# A nanobody against type II secretion system protein N

The target is type II secretion system protein N from Rhodanobacter sp. 115, possibly just one domain of it.

Target sequence: MGARVQGIWPMQLDADAQWQNVSVDENGRRVTLGNFHLHAQGNGGVIQLELGDDGTGPLQAAGHASLSPLSWRYTLVLKPRTNDPALRQWLAGFGKLAPDGSLQLHGSGGLARLTSRMEQ

Starting nanobody, numbered sequentially along the chain: QVQLQESGGGLVQAGGSLRLSCAASERIFSTYNMGWFRQGPGKEREFAAAIKYRFGFTYYADSVKGRFTISRDNDKNTVYLQMNSLKPDDTAVYYCAARDYLRVGLFENEDEYDYWGQGTQVTVSS

In silico complex, binder last:
Amino acid sequence: MGARVQGIWPMQLDADAQWQNVSVDENGRRVTLGNFHLHAQGNGGVIQLELGDDGTGPLQAAGHASLSPLSWRYTLVLKPRTNDPALRQWLAGFGKLAPDGSLQLHGSGGLARLTSRMEQ
Amino acid sequence: QVQLQESGGGLVQAGGSLRLSCAASERIFSTYNMGWFRQGPGKEREFAAAIKYRFGFTYYADSVKGRFTISRDNDKNTVYLQMNSLKPDDTAVYYCAARDYLRVGLFENEDEYDYWGQGTQVTVSS
């Protein structure tokens, strides 16, 4: 038995967001991450997200995600531009760093509503 | 199809300047990040600079930061590399490269680039 799901899903989207001077707290110290941007583009029921840094800050970032009515997935690569131990410690909290100091994160899941032809 | 053509290389004295150009042959320019790599004599190819497809953000290797400036002209589908204060160590073949905006990876990683030009030689004499 399935469930019927209905909703508004954007078939067209083009949007941008930016963040300036992002920082986090690590062991009582403020760790600057830098400036980041997001571009969202939706066509044909799939939303593509591109995340990156602006090239000026201490943290390189490159990410992509796909969203559809049924699923999501993402990949994110992070790498310090500096030899800041606090930034490295903060990154290590999310996973194992590669030998070059980079961290790759990824995930997937359902946005789950089962769309069904079960109406009878 | 993406085609990339570099120009503007040549011989220059140390301390001098050159401007490289990279023309793209198609209307893909709005969705590709563009980069410059270089390979000196007996060295591995290395990243020099990149510019985002959107926002105009720029990224530089430490060895060129402050001396090189990457820019793009979307009306001409062309990327430029302005090279100032040139040093003999800047002697290399310079390659233009393009990568789709959806590629996930750092700009310095040459494996993330889909299309490459043939290269243009820059020689900096002492």
């Amino acid at each position: 038995m399935g469930a019927r799901v209905q909703g508004i899903w954007p078939m067209q989207l083009d949007a941008d967001a930016q963040w300036q001077n992002v920082s986090v707290d690590e062991n009582g110290r403020r760790v600057t991450l830098g400036n980041f941007h997001l571009h969202a583009q939706g066509n044909g029921g799939v939303i593509q997200l591109e995340l990156g840094d602006d090239g000026t800050g201490p943290l390189q970032a490159a990410g992509h995600a796909s969203l559809s009515p049924l699923s999501w997935r993402y990949t994110l690569v992070l790498k310090p531009r500096t030899n800041d131990p606090a930034l490295r410690q903060w990154l290590a909290g999310f996973g194992k760093l590669a030998p070059d100091g980079s961290l790759q994160l990824h995930g997937s899941g359902g946005l789950a509503r089962l769309t069904s032809r079960m109406e009878q | 199809q993406v085609q990339l053509q570099e120009s503007g290389g040549g011989l220059v004295q140390a301390g001098g300047s050159l401007r490289l150009s990279c023309a793209a042959s198609e209307r893909i320019f709005s969705t590709y990040n563009m980069g410059w790599f270089r390979q000196g004599p007996g060295k591995e190819r290395e990243f020099a600079a990149a510019i985002k497809y959107r926002f105009g953000f720029t990224y530089y290797a430490d060895s060129v930061k402050g001396r090189f400036t990457i820019s793009r002209d979307n009306d001409k589908n062309t990327v430029y590399l302005q090279m100032n204060s040139l040093k003999p160590d800047d002697t290399a073949v310079y390659y233009c490269a393009a990568r789709d905006y959806l590629r996930v990876g750092l700009f310095e990683n040459e494996d993330e680039y889909d299309y490459w030009g043939q290269g243009t030689q820059v020689t900096v004499s002492s």

Every structure and binding effect described here was computed, not measured.

## CDR2 and the target's histidines

Round 1 tried F57P in the binder's CDR2 loop, where the phenylalanine rested against target H37 and D54. The variant ranked far lower than the start, and no reliable binding pose emerged. Proline removes the flat aromatic face and constrains the backbone, and either could have unsettled the loop.

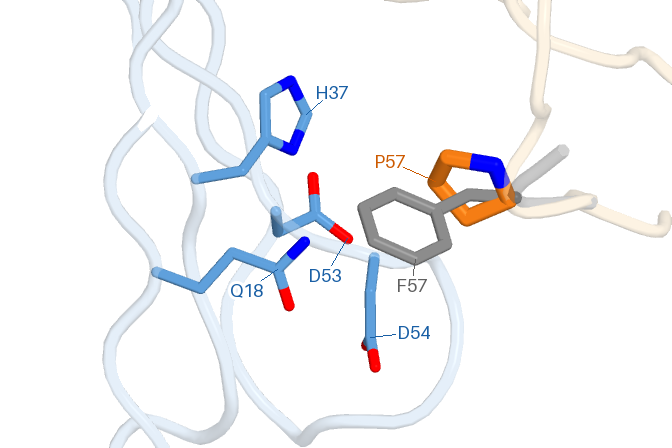
F57P laid onto the earlier design's pose near target Q18, H37, D53 and D54, with the old side chain gray, the new one orange and target residues blue. These views use one predicted model apiece and draw its polar contacts as dashes; a bond that most other predictions lack is treated as absent in the text.

Round 2 combined F55D + F57Y. Both phenylalanines touched target H37, with F55 also reaching D16. The pair was predicted to be tolerated but brought no gain, so it was not kept. Binder D55 only grazed H37, while Y57 preserved the old ring's contacts, as its similar shape would suggest.

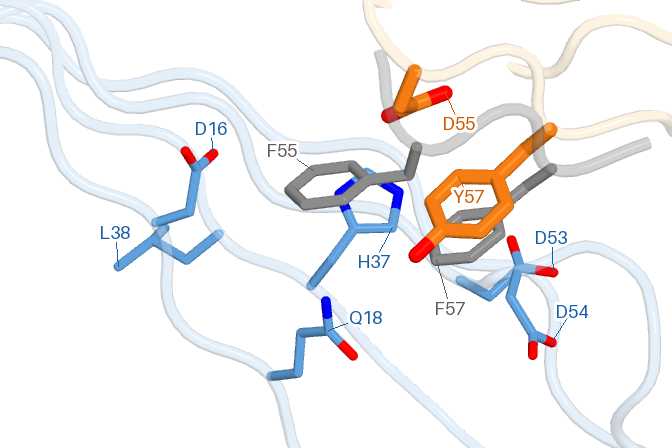
F55D + F57Y beside target D16, Q18, H37 and D54.

In round 3, R54G removed a CDR2 arginine that formed salt bridges with target D14 and D16 and hydrogen-bonded to H39. This was computed to be highly unfavorable, leaving no dependable pose. Glycine offers none of those side-chain contacts and may also have loosened the loop.

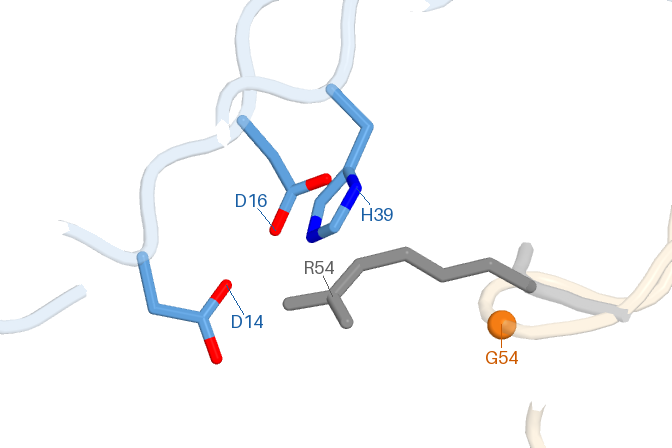
R54G with target D14, D16 and H39.

## The CDR3 patch and position 53

Round 4 made the swap L106H in CDR3, where leucine lay against target Q60, V77 and K79. It ranked far lower, and the complex could not be modelled with confidence. Valine and the hydrocarbon stems of glutamine and lysine make a greasy patch, which probably suits leucine better than a polar ring.

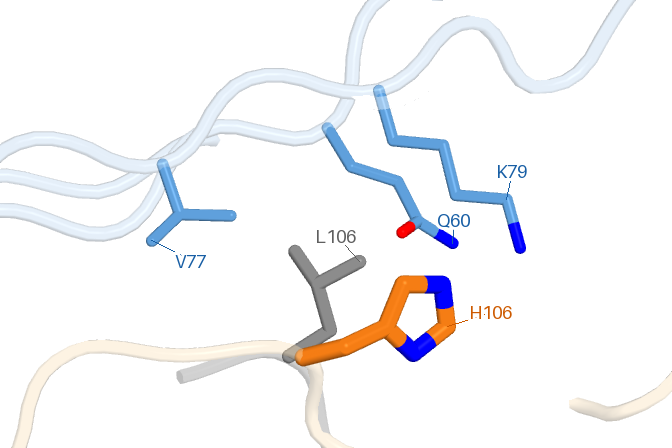
L106H laid onto the earlier design's pose, beside target Q60, V77 and K79.

Round 5 tested Y53K, replacing a CDR2 tyrosine that leaned on target H39 and hydrogen-bonded to it. The swap was predicted to be advantageous, and the variant became the best design so far. Yet the lysine made no lasting contact with the target, so contacts do not explain the gain. A positive charge may simply suit this acidic neighborhood.

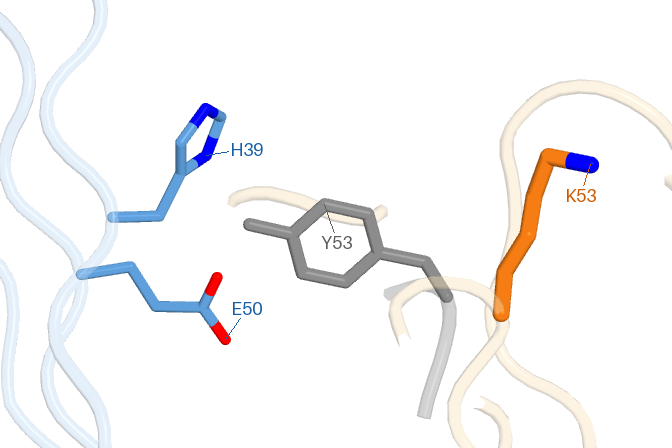
Y53K near target H39 and E50.

With K53 in place, round 6 introduced E108V. This CDR3 glutamate had a hydrogen bond to target Q60 and a salt bridge to K79. The change was expected to hurt badly. Valine, short and uncharged, merely brushed Q60, and losing both polar links was the likely cost.

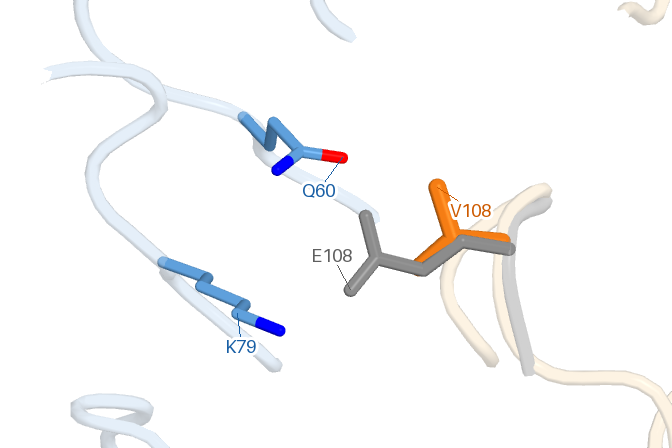
E108V with target Q60 and K79.

## The strands under CDR2 and CDR3

Round 7 applied F57S to the ring lying on target H37 and D54. It ranked lower than the best design so far. The serine hydrogen-bonded to H37 and still touched D54, but a small polar group apparently could not replace a broad aromatic surface.

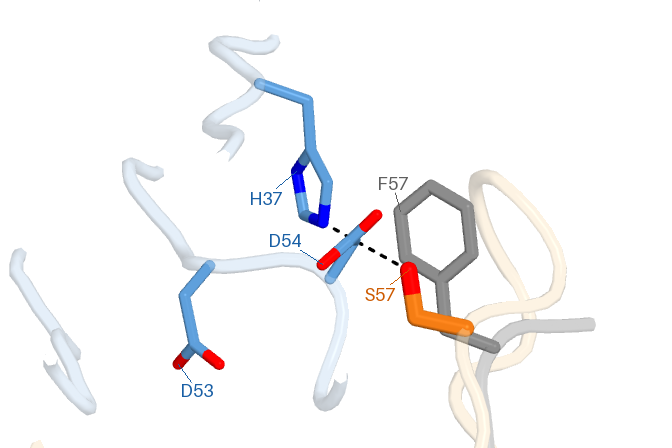
F57S beside target H37, D53 and D54.

Round 8 bundled R54F + F57Y + Y101D. The arginine engaged target D14, D16 and H39, F57 lay on H37 and D54, and CDR3's Y101 skimmed Q41 and E50. The set was computed to be unfavorable.

The binder adopted a different pose, with its F54 on target Q48, E50 and H64, its Y57 bonded to H37 and H39, and its D101 making only faint contact. Losing the arginine may have released the original pose, though no swap could be singled out.

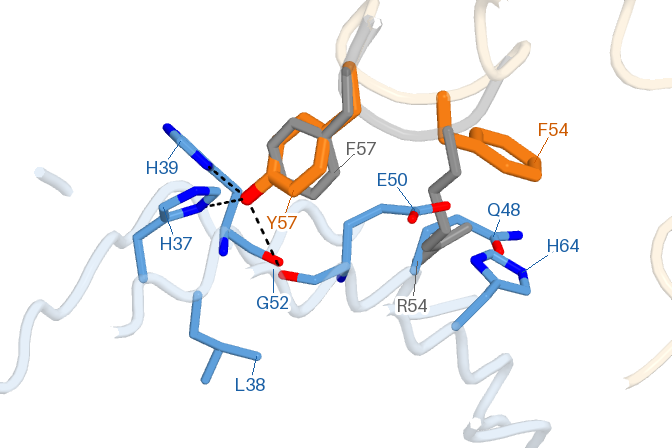
R54F + F57Y, with the old binder laid onto the new pose, near target H37, H39, Q48, E50 and H64.

Round 9 brought F55W + L102Q + V104P. Binder F55 sat on target D16, while in CDR3, L102 lightly touched H64 and V104 rested on H64 and T75. This variant ranked higher, and all three swaps were carried forward.

The tryptophan spread across target D16, H37 and H39, and the glutamine settled against H64. The proline made only light contacts around G63 and T75. Wider coverage by the larger ring is a plausible reason, as is a stiffer CDR3, but the swaps were not separated.

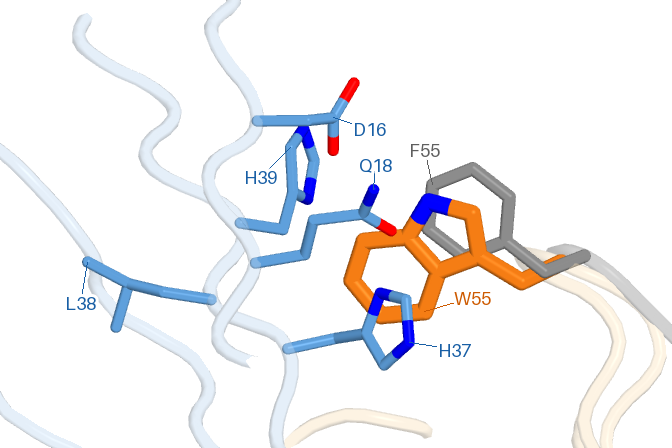
F55W with target D16, Q18, H37, L38 and H39.

Round 10 paired K52R + F57Y in CDR2. The lysine formed a salt bridge with target E50, and the phenylalanine still covered H37 and D54. Together the swaps were expected to help, and both joined the best design so far.

Binder R52 kept the salt bridge, and Y57 added hydrogen bonds to target Q18 and H37 without giving up its packing. Nearby, W55 gained hydrogen bonds to target D16 and H37, while R54 traded its salt bridges for a hydrogen bond to Q41. This richer network may explain the gain, though neither swap can claim it alone.

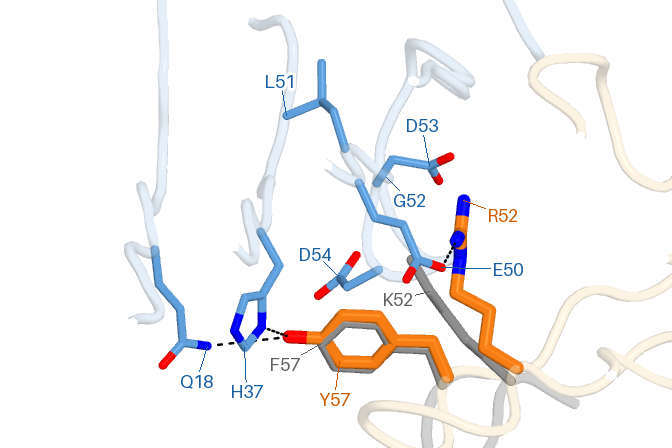
K52R + F57Y among target Q18, H37, E50, D53 and D54.

Round 11 tried Y59I. This CDR2 tyrosine lay against target D53 and G55 and hydrogen-bonded to the backbone of D53. The swap was predicted to be severely damaging. Isoleucine had only a glancing contact with target R81, and binder Y57 lost its bond to Q18. Tyrosine's reach and hydroxyl probably secured this edge of the interface.

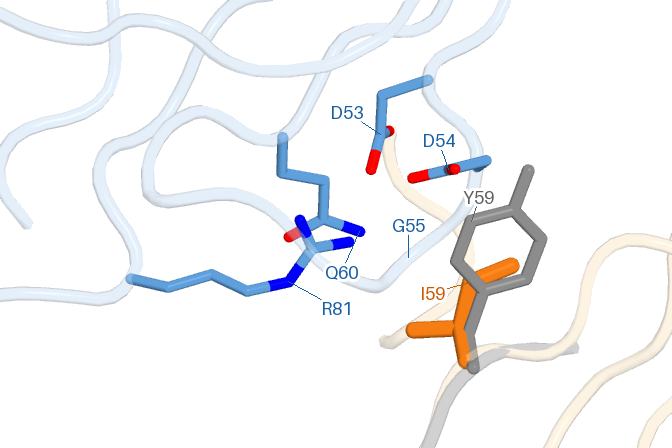
Y59I near target D53, D54, G55 and R81.

## Around target E50

Round 12 combined K53R + R99I + Y101F. Neither K53 nor CDR3's R99 had a stable target contact, and Y101 just grazed target Q48 and E50. The variant ranked about level and was not adopted. Binder R53 formed a salt bridge with target E50, F101 lay against E50 and H64, and I99 made no steady contact. Since R52 already paired with E50, a second arginine may have added little.

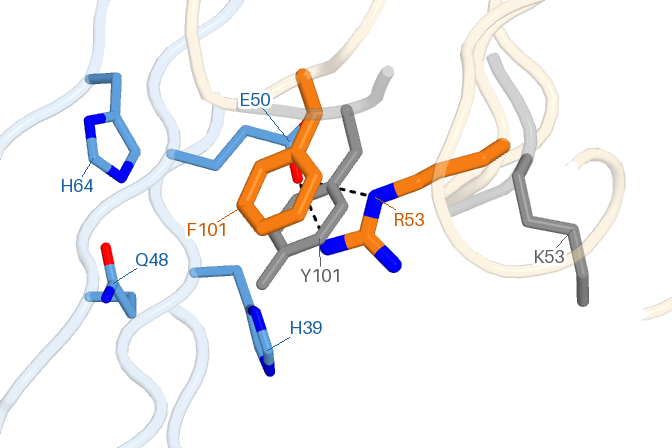
K53R + Y101F with target H39, Q48, E50 and H64.

Round 13 took Y101F alone, removing the hydroxyl from the ring that skimmed target Q48 and E50. It was computed to be neutral, and the tyrosine stayed. The phenylalanine hardly touched E50, suggesting that the hydroxyl mattered little.

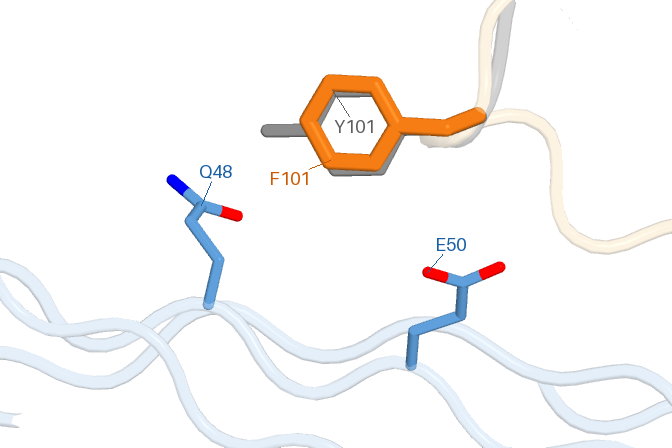
Y101F beside target Q48 and E50.

## Around target V77 and K79

In round 14, L106K + E108D changed the leucine on target Q60, V77 and K79 and the glutamate bonded to Q60 and K79. The pair ranked far lower. Binder K106 kept contact with V77 and reached target D100 and S102, while the shorter D108 held the K79 salt bridge. Neither retained Q60, and the new polar links apparently did not make up for the lost fit.

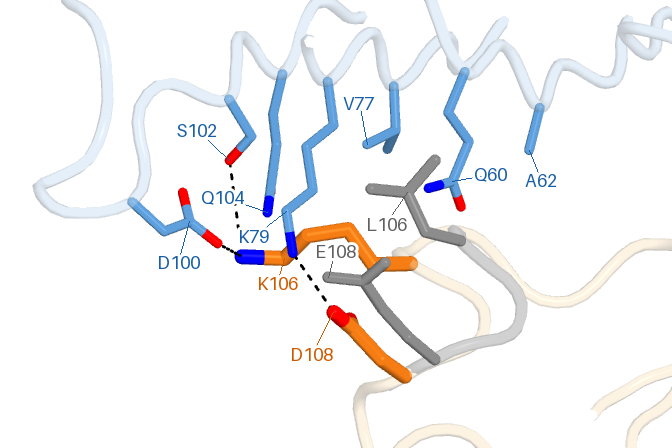
L106K + E108D with target Q60, V77, K79, D100 and S102.

Round 15 tested N33D + Y59E + L106Y. CDR1's N33 brushed target E50, Y59 held D53 and G55, and L106 occupied its usual patch. The combination was computed to be strongly unfavorable.

Binder D33 had no lasting contact, and E59 swapped its old partners for a salt bridge with target R81. Y106 stayed on V77 and K79 and bonded to target L78, S102 and L103, but left Q60. Positions 59 and 106 had each proved sensitive alone, so either could have been responsible.

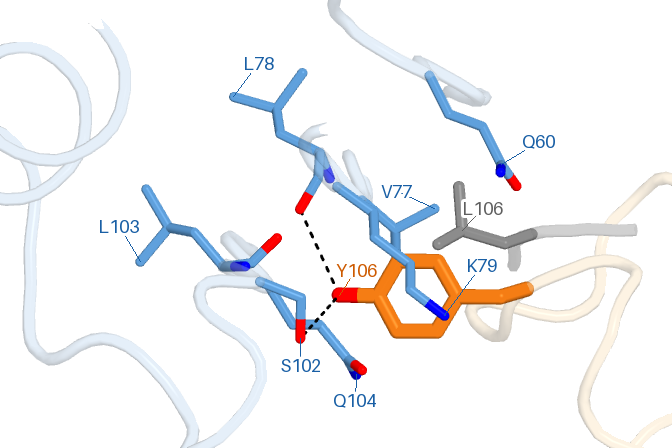
L106Y among target Q60, V77, L78, K79, S102 and L103.

Round 16 joined K53R + Y101F + L106K, altering two residues with little target contact and the leucine on target Q60, V77 and K79. It was expected to hurt greatly. Binder R53 and F101 both met target E50, while K106 paired with target D100 and lost Q60 and V77. Because the first two swaps were tolerated in round 12, L106K was the likeliest cause.

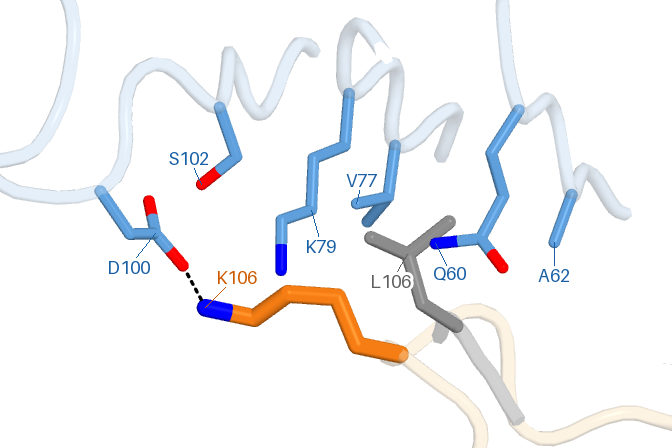
L106K near target Q60, V77, K79 and D100.

Round 17 made W55K + P104L + L106Y. The tryptophan bonded to target D16 and H37 and covered L38, H39, E50 and L51. The proline sat on G63 and T75, and the leucine on Q60, V77 and K79. The variant ranked far lower and yielded no trustworthy pose. Three packing sites changed at once, so the blame could not be divided.

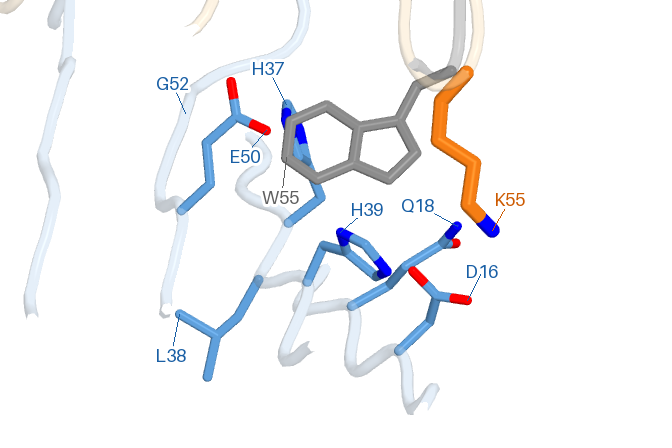
W55K with target D16, H37, L38, H39 and E50.

## The whole interface

The best design overall came from round 10 and carried K52R + Y53K + F55W + F57Y + L102Q + V104P. It ranked far higher than the start, with a confidently predicted interface.

Final sequence: QVQLQESGGGLVQAGGSLRLSCAASERIFSTYNMGWFRQGPGKEREFAAAIRKRWGYTYYADSVKGRFTISRDNDKNTVYLQMNSLKPDDTAVYYCAARDYQRPGLFENEDEYDYWGQGTQVTVSS

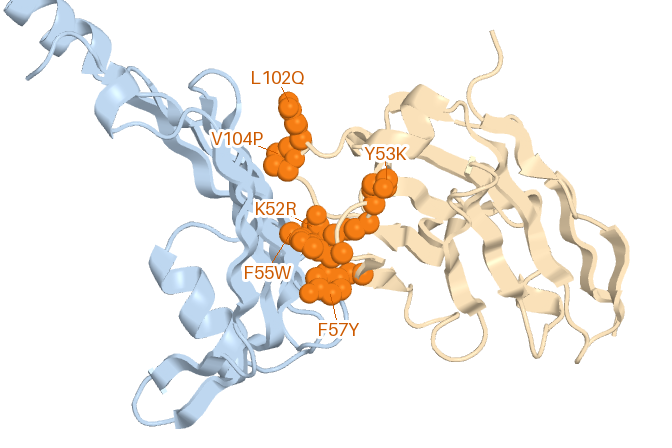
The final complex, with the target pale blue, the binder pale orange and side chains that differ from the start as orange spheres.

In CDR2, the predictions favor a positive side chain at binder position 52 facing target E50, and arginine at 54 against H39. Around target H37 they favor large rings that can also hydrogen-bond, with tryptophan at 55 and tyrosine at 57. Tyrosine at 59 reaches the backbone of target D53, and lysine is preferred to tyrosine at 53 despite making no steady contact.

In CDR3, they favor leucine at 106 on target Q60, V77 and K79, with glutamate at 108 long enough to reach both Q60 and K79. Glutamine at 102 and proline at 104 fit near target H64 and T75, although their individual value is unknown. Position 101 accepts tyrosine or phenylalanine.

The predictions argue against removing the arginine at 54, giving up the rings at 57 or 59, placing polar or charged groups at 106, or losing the acid at 108. New salt bridges and hydrogen bonds did not rescue variants that abandoned those contacts.